# Editing a nanobody against a streptococcal DUF1642 protein

The target is a DUF1642 domain-containing protein from Streptococcus.

Target sequence: MNKQETVKGIEDEKILGFTTYEDERYNEGLITALSYVEAIDEPEKPVLTKEEAKWIKKLKARYISRENQLYIITRQGWGNDFCFSDYGEQVKLPYEYGEGKEDTRSVKRRLVDAIIYGYEVEKEKLYRARHKLTGEYLSQNYTKTGYYHGLDHFHILKLSKKDWEELGVLDNKMYEIEEVEE

Starting nanobody, numbered sequentially rather than by an antibody scheme: QVQLQESGGGLVQAGGSLRLSCAASGSDEKIISAGWYRQAPGKEREFVAGIAGGIFPYYADSVKGRFTISRDNAKNTVYLQMNSLKPEDTAVYYCAVGTKLNVGLGYTSEENYDYWGQGTQVTVSS

Co-folded model of the target and the binder:
């Protein structure tokens, strides 16, 4: 039972309508309990990268106990953090240490929260490519037999930034990409 | 200037498999699209399969479900996996690549491709 469910449960217990002195004392107790519950600072589920989620799955498969999972995440790695042995094979989360990179403690906290509260996996950002002169979006034709079409009556391509790079669009000065908001 | 070298052709029994490779070299130009064409004796060259950016493969109807085009950007190489081969697949197979973004051309248009290989013979016996 999480905080939100507990709050709803307490609110649903209030006595409404015509109330006696005893009912008012009961409701005062619920209000007091609610104030304690609402003071709890409960973190939301973290959003993990795809690599972090993959690593967490392998960790859970290797170590059944939560205590062991948390130990592996939190132990001091001395530059080799987020690594464990799975029957002789090293399972390592790619982690870059240094200036401009996320602090190791922050990554550890996110992974600990993922073990305790569960997690969501980040969604890949998608982009569409707009022709600077015409304002048209790069599309695939209806029959899907051609790669590029400047007409809006076909399907507008919504691709990752890496995919646009592979198509040569990022290097093409006639196009600019914009994030698809949905 | 991109140079293309096909390999993997040969003689195979009907129902067999071959994998064609097309290695690109000789230039810093980024390969945007790649395709395979074939020409049988006495026939016009025809489109077989193409791919752009490693993400949009498509195929001639005669090869759908039997052939798979793929691309390895790290090796700058294009592949055509040919399964369930038939005698009618006998032809010289040509690799083609494009280095420019061509909007408005159908994927099967030869104008999409700036560089062509010398061809590799595929022969499928009955």
């Amino acid at each position: 039972m999480n905080k939100q469910e507990t709050v709803k449960g307490i609110e649903d217990e209030k006595i409404l309508g015509f109330t006696t002195y005893e009912d008012e004392r009961y409701n005062e107790g619920l209000i007091t309990a609610l104030s304690y519950v609402e003071a709890i600072d409960e973190p939301e589920k973290p959003v993990l990268t795809k690599e972090e989620a993959k690593w967490i799955k392998k960790l859970k498969a290797r170590y059944i106990s939560r205590e062991n999972q948390l130990y592996i995440i939190t132990r001091q790695g001395w530059g080799n953090d987020f690594c464990f042995s799975d029957y002789g094979e090293q399972v390592k989360l790619p982690y870059e240490y240094g200036e401009g990179k996320e602090d190791t403690r922050s990554v550890k906290r996110r992974l600990v929260d993922a073990i305790i509260y569960g997690y969501e996996v980040e969604k890949e950002k998608l982009y569409r490519a707009r022709h600077k002169l015409t304002g048209e979006y790069l599309s695939q034709n209806y029959t899907k037999t051609g790669y590029y079409h400047g007409l809006d009556h076909f399907h507008i391509l919504k691709l990752s930034k890496k995919d646009w790079e592979e198509l040569g669009v990022l290097d093409n000065k006639m196009y600019e990409i914009e994030e698809v908001e949905e | 200037q991109v140079q293309l070298q096909e390999s993997g052709g040969g003689l195979v029994q009907a129902g067999g498999s071959l994998r064609l490779s097309c290695a690109a070299s000789g230039s810093d130009e980024k390969i945007i699209s790649a395709g395979w064409y074939r020409q049988a004796p006495g026939k016009e060259r025809e489109f077989v399969a193409g791919i752009a950016g490693g993400i949009f493969p498509y195929y001639a109807d005669s090869v759908k479900g039997r052939f798979t085009i793929s691309r390895d950007n790290a090796k700058n190489t294009v592949y055509l996996q040919m399964n369930s081969l038939k005698p009618e697949d006998t032809a010289v197979y040509y690799c083609a690549v494009g280095t420019k973004l061509n909007v408005g051309l159908g994927y099967t248009s030869e104008e999409n491709y700036d560089y062509w290989g010398q061809g590799t013979q595929v022969t499928v016996s009955s």

All structures here, and all verdicts on binding, were computed rather than measured.

## A52V+V103L

The predicted outcome of A52V+V103L was a loss of binding. The binder's A52 (CDR2) had rested against target Y147, and its V103 (CDR3) against target L138, Y148 and H149. The variant could not be placed reliably. Either larger side chain may have crowded a snug fit.

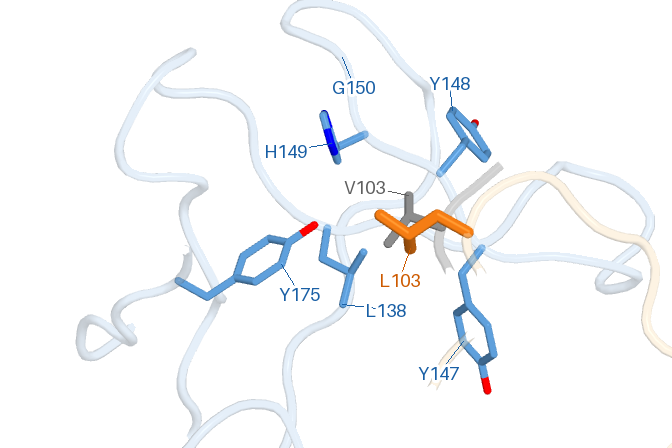
V103L near target L138, Y148 and H149, with the old side chain gray, the new one orange and target residues blue. The close-ups each come from a single predicted structure, whose polar contacts are dashed; the description keeps to bonds found in a majority of the models.

## I32D

I32D left the modelled hold on the target looser than that of the incumbent, still the starting design. In CDR1, I32 had made a hydrophobic contact with target L167, and no dependable pose emerged with aspartate. A carboxylate is probably a poor partner for that leucine, especially with target E166 next door.

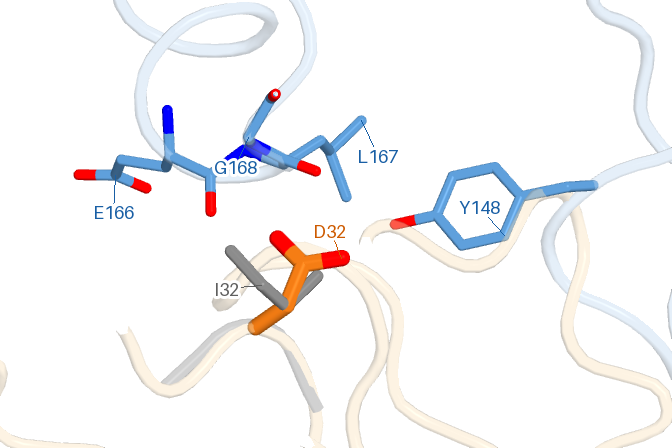
I32D, overlaid on the earlier design's pose, near target E166 and L167.

## G50D+L101V

My read on the G50D+L101V prediction was a probable loss in affinity. The binder's G50 (CDR2) had no consistent target contact, and its L101 (CDR3) only grazed target L167 and V169. Those sparse contacts don't explain the drop, and the variant's placement was uncertain.

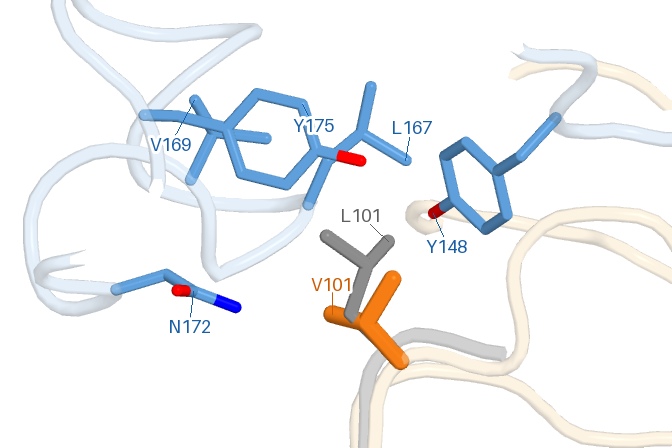
L101V, overlaid on the earlier design's pose, near target L167 and V169.

## A52M+L101W

Edited by A52M+L101W, the binder was expected to bind less strongly. Both edits added bulk, one against target Y147 and the other beside target L167 and V169. Crowding is plausible, but without a trustworthy pose I couldn't blame either.

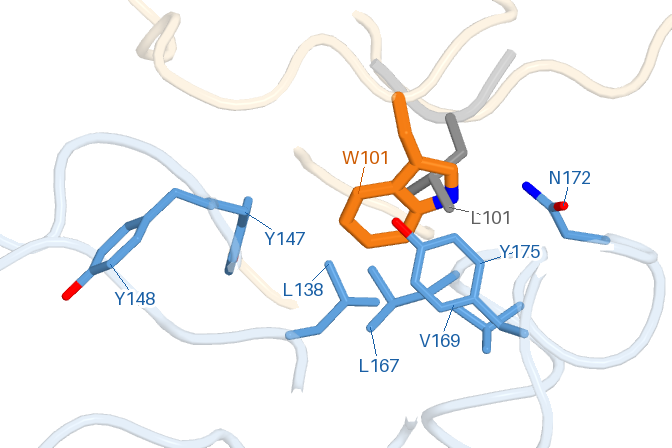
L101W near target Y147, L167 and V169.

## I55R

The outcome of I55R was a predicted gain in binding. In CDR2, I55 had lain against target L159, D163 and L167, whereas arginine concentrated on D163 and formed a salt bridge. The binder's neighboring F56 gave up target Y147 and L157 and picked up D163 and L167.

The likely benefit was pairing a helix's exposed acid with a positive charge while phenylalanine covered the leucines. This variant became the incumbent.

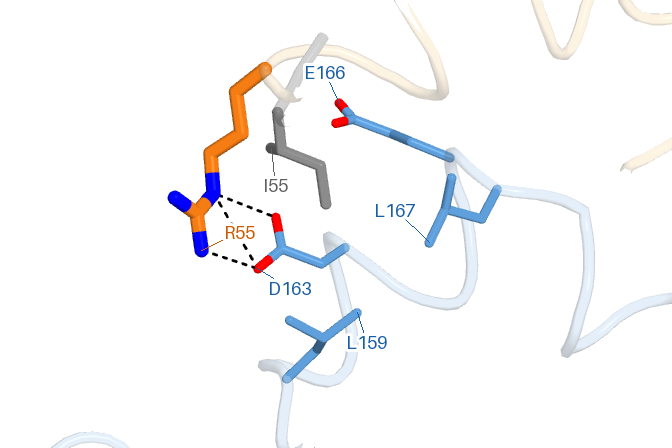
I55R near target L159, D163 and L167.

## A34G+G106P

A34G+G106P tightened the computed hold relative to the incumbent. Binder position 34 (CDR1) had no lasting target contact either way, and position 106 (CDR3) only brushed target T145. The binder's L101 gained target L138, while its Y107 lost contact with target G146 and Y147 and a hydrogen bond to Q140.

That trade doesn't explain the improvement, though proline may have stiffened CDR3 usefully. Both edits were carried forward.

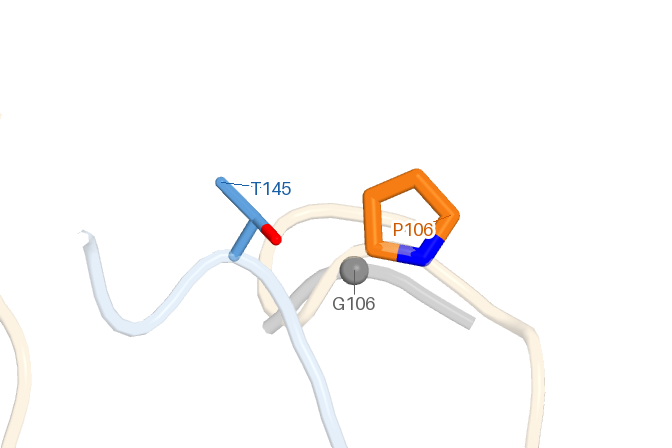
G106P beside target T145.

## I32V+A52L+F56I

I read the I32V+A52L+F56I prediction as a probable large loss in affinity. The edits shortened the side chain touching target L167, enlarged the one against target Y147, and removed the ring covering target L159, D163 and L167. No convincing complex resulted. All the replacements were hydrophobic, which suggests that shape mattered too.

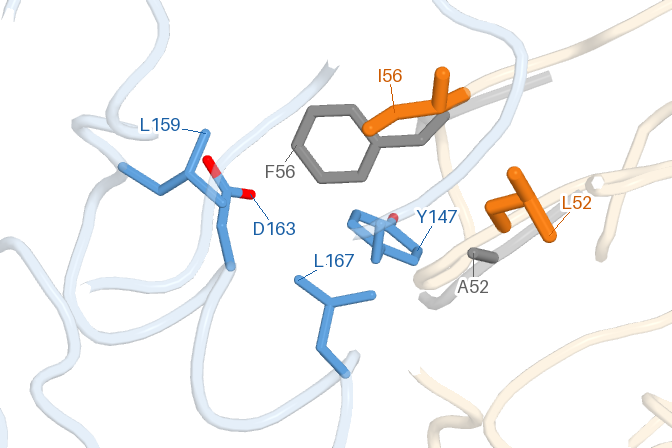
F56I and A52L near target Y147, L159, D163 and L167.

## E29K+P57T+N112F

With E29K+P57T+N112F, the binder was predicted to bind more strongly. Binder positions 29 (CDR1) and 57 (CDR2) made no persistent contact before or after. In CDR3, F112 reached target Y147, which N112 had not, and Y107 regained contact with that tyrosine, including a hydrogen bond.

The binder's V103 took over target L138 from L101. Its K30 lost a hydrogen bond to the backbone of target E165, and R55 kept its salt bridge but lost close packing with target D163. Aromatic contact around Y147 is my best guess for the gain, though N112F was never tested alone. All three edits joined the incumbent.

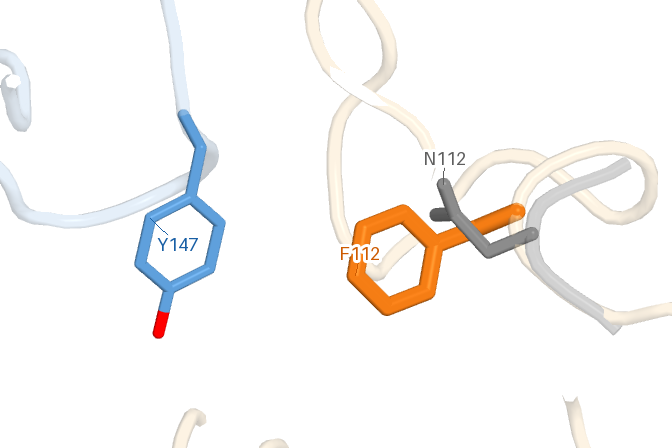
N112F beside target Y147.

## S33A+G104W+S109D

The computed outcome of S33A+G104W+S109D was a large loss of binding. Binder positions 33 (CDR1) and 109 (CDR3) stayed without regular target contacts. W104, in CDR3, kept glycine's backbone hydrogen bond to target Y147 and added contact with Y148 and H149.

Meanwhile, the binder's V103 lost target L138 and H149. Its Y107 swapped a hydrogen bond to target Y147 for one to the K144 backbone, and its T108 met target T145. CDR3 seems to have settled differently, but the contacts didn't identify which edit was costly.

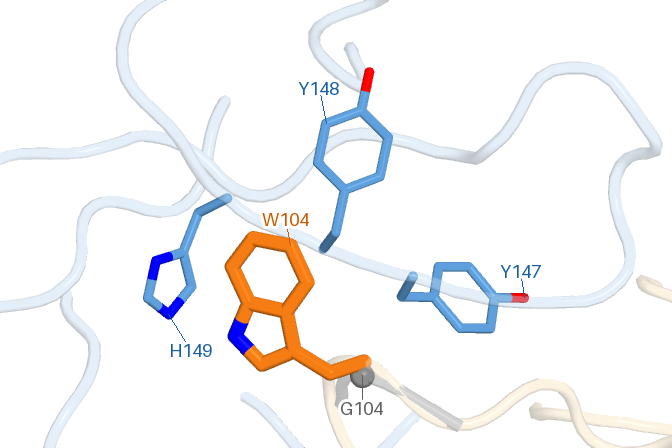
G104W near target Y147, Y148 and H149.

## R55I+P106E

R55I+P106E left the predicted hold looser than the incumbent's. Isoleucine touched target D163 but could not form the salt bridge, while E106 lay against target T145 and hydrogen-bonded to it. The binder's F56 traded target D163 for Q140 and L157, its framework N73 gained a hydrogen bond to target E166, and its F112 lost target Y147.

The new hydrogen bonds apparently didn't cover the losses. This fit the earlier I55R result, although removing proline may also have mattered.

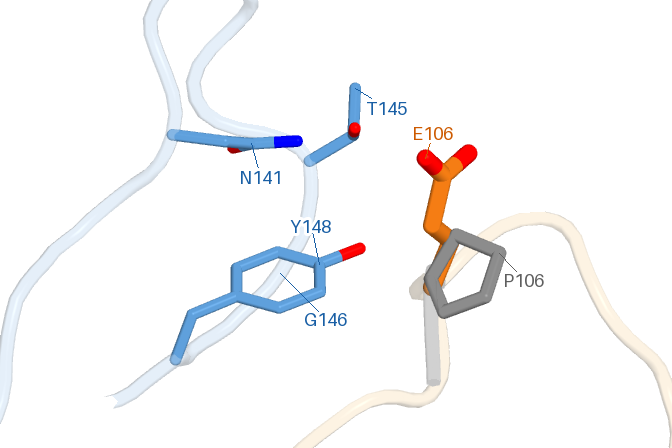
P106E near target T145 and G146.

## G53S+L101P

My reading of the G53S+L101P model was a probable steep drop in affinity. The binder's G53 (CDR2) had skimmed target E166 and L167, and its L101 by now sat against target Y147 and L167. The variant had no credible pose. Serine may have lacked room, or proline may have bent CDR3 while removing leucine's reach.

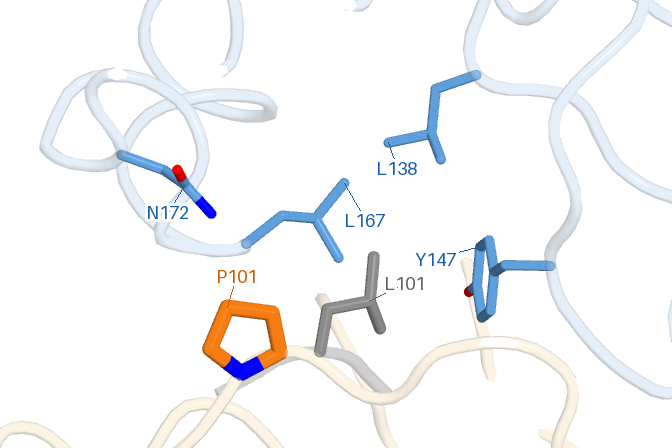
L101P, overlaid on the earlier design's pose, near target Y147 and L167.

## N102A+G104W

Edited by N102A+G104W, the binder was expected to bind more strongly. In CDR3, A102 lightly touched target Y147, where asparagine had made no stable contact. W104 again kept the backbone hydrogen bond to Y147 and lay against target Y148 and H149. The binder's L101 regained target L138, its V103 shifted from target L138 and Y148 to Y147, and its G54 lost a backbone hydrogen bond to target E166.

Tryptophan's broad ring plausibly suited this aromatic strand. Since G104W also appeared in a much poorer variant, the accompanying edits evidently mattered. This pair was kept.

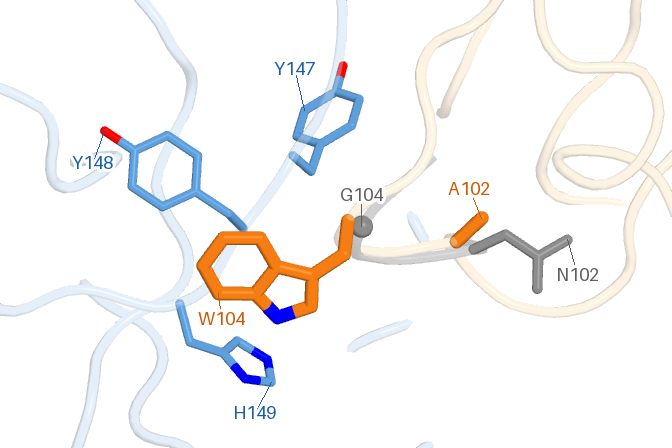
G104W and N102A near target Y147, Y148 and H149.

## R55P+P106G

The predicted outcome of R55P+P106G was a large loss of binding. The edits removed the charge that paired with target D163 and the proline at the edge of target T145 and G146. The complex could not be modelled with confidence. Besides forfeiting the salt bridge, the variant may have distorted CDR2 and made CDR3 floppier.

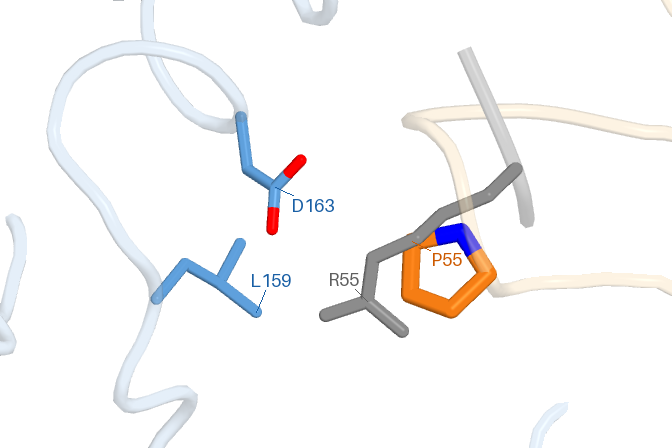
R55P near target L159 and D163.

## I32E+A52L

I32E+A52L left the modelled hold far looser than the incumbent's. It put an acid where isoleucine had met target L167, and a bulkier residue against target Y147. No reliable pose was found. Both edits echoed earlier losses, so either or both could have been responsible.

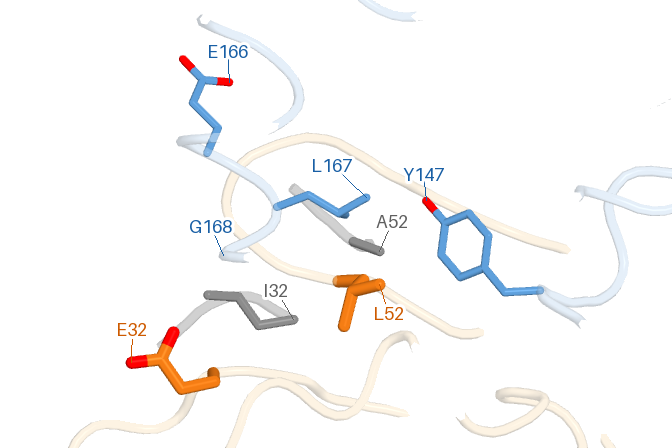
A52L and I32E near target Y147, E166 and L167.

## W104G+Y107M

My read on the W104G+Y107M prediction was a probable loss in affinity. Both binder positions kept their backbone hydrogen bonds, 104 to target Y147 and 107 to target T145. However, glycine gave up target Y148 and H149, and methionine still touched T145 but lost tyrosine's packing and hydrogen bond with Y147.

The binder's V103 moved from target Y147 to L138 and Y148, its P106 pressed closer to T145, and its L101 lost target L138 and L167. Backbone pairing apparently couldn't make up for the missing rings, and the incumbent stayed.

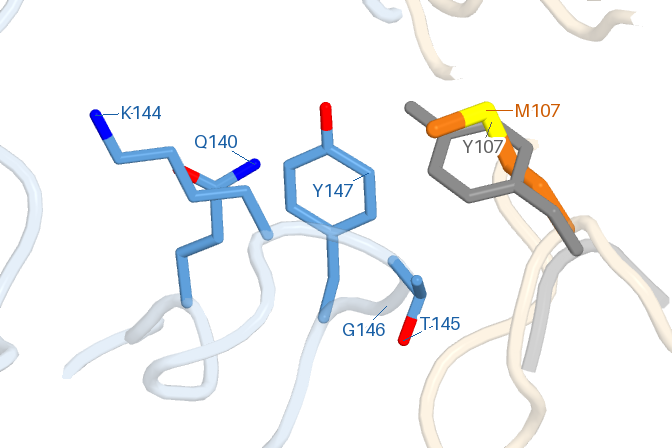
Y107M near target T145 and Y147.

## What this target wants from a binder

The best design was the one produced by N102A+G104W, carrying E29K+A34G+I55R+P57T+N102A+G104W+G106P+N112F. It was predicted to bind far better than the start, with moderate confidence in its interface.

Final sequence: QVQLQESGGGLVQAGGSLRLSCAASGSDKKIISGGWYRQAPGKEREFVAGIAGGRFTYYADSVKGRFTISRDNAKNTVYLQMNSLKPEDTAVYYCAVGTKLAVWLPYTSEEFYDYWGQGTQVTVSS

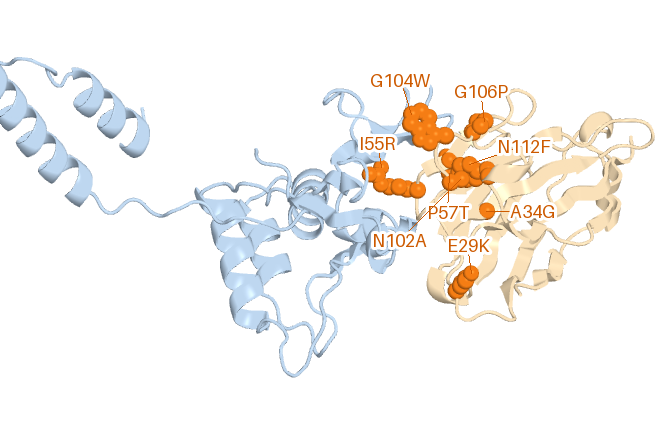
The final complex, with the target pale blue, the binder pale orange and side chains that differ from the start as orange spheres.

The predictions favored a CDR3 that paired its backbone with target T145 and Y147, through positions 107 and 104, and surrounded the Y147–H149 strand with aromatic and aliphatic side chains. Binder Y107, F112, L101 and V103 all met target Y147, while W104 covered Y148 and H149. In CDR2, Y58 rested against target T145.

At the target's helix, they favored a positive charge at binder position 55 for D163, and hydrophobic I32, F56 and L101 around L167. The binder's K30 also ended up salt-bridged to target D171, though it was never edited.

They disfavored an acid at binder position 32. Every variant that enlarged A52, replaced L101 or removed R55 also fared worse, but those edits always came with others, so treat them as cautions. The firmest lessons came from the single edits: keep negative charge away from target L167, and offer target D163 an arginine.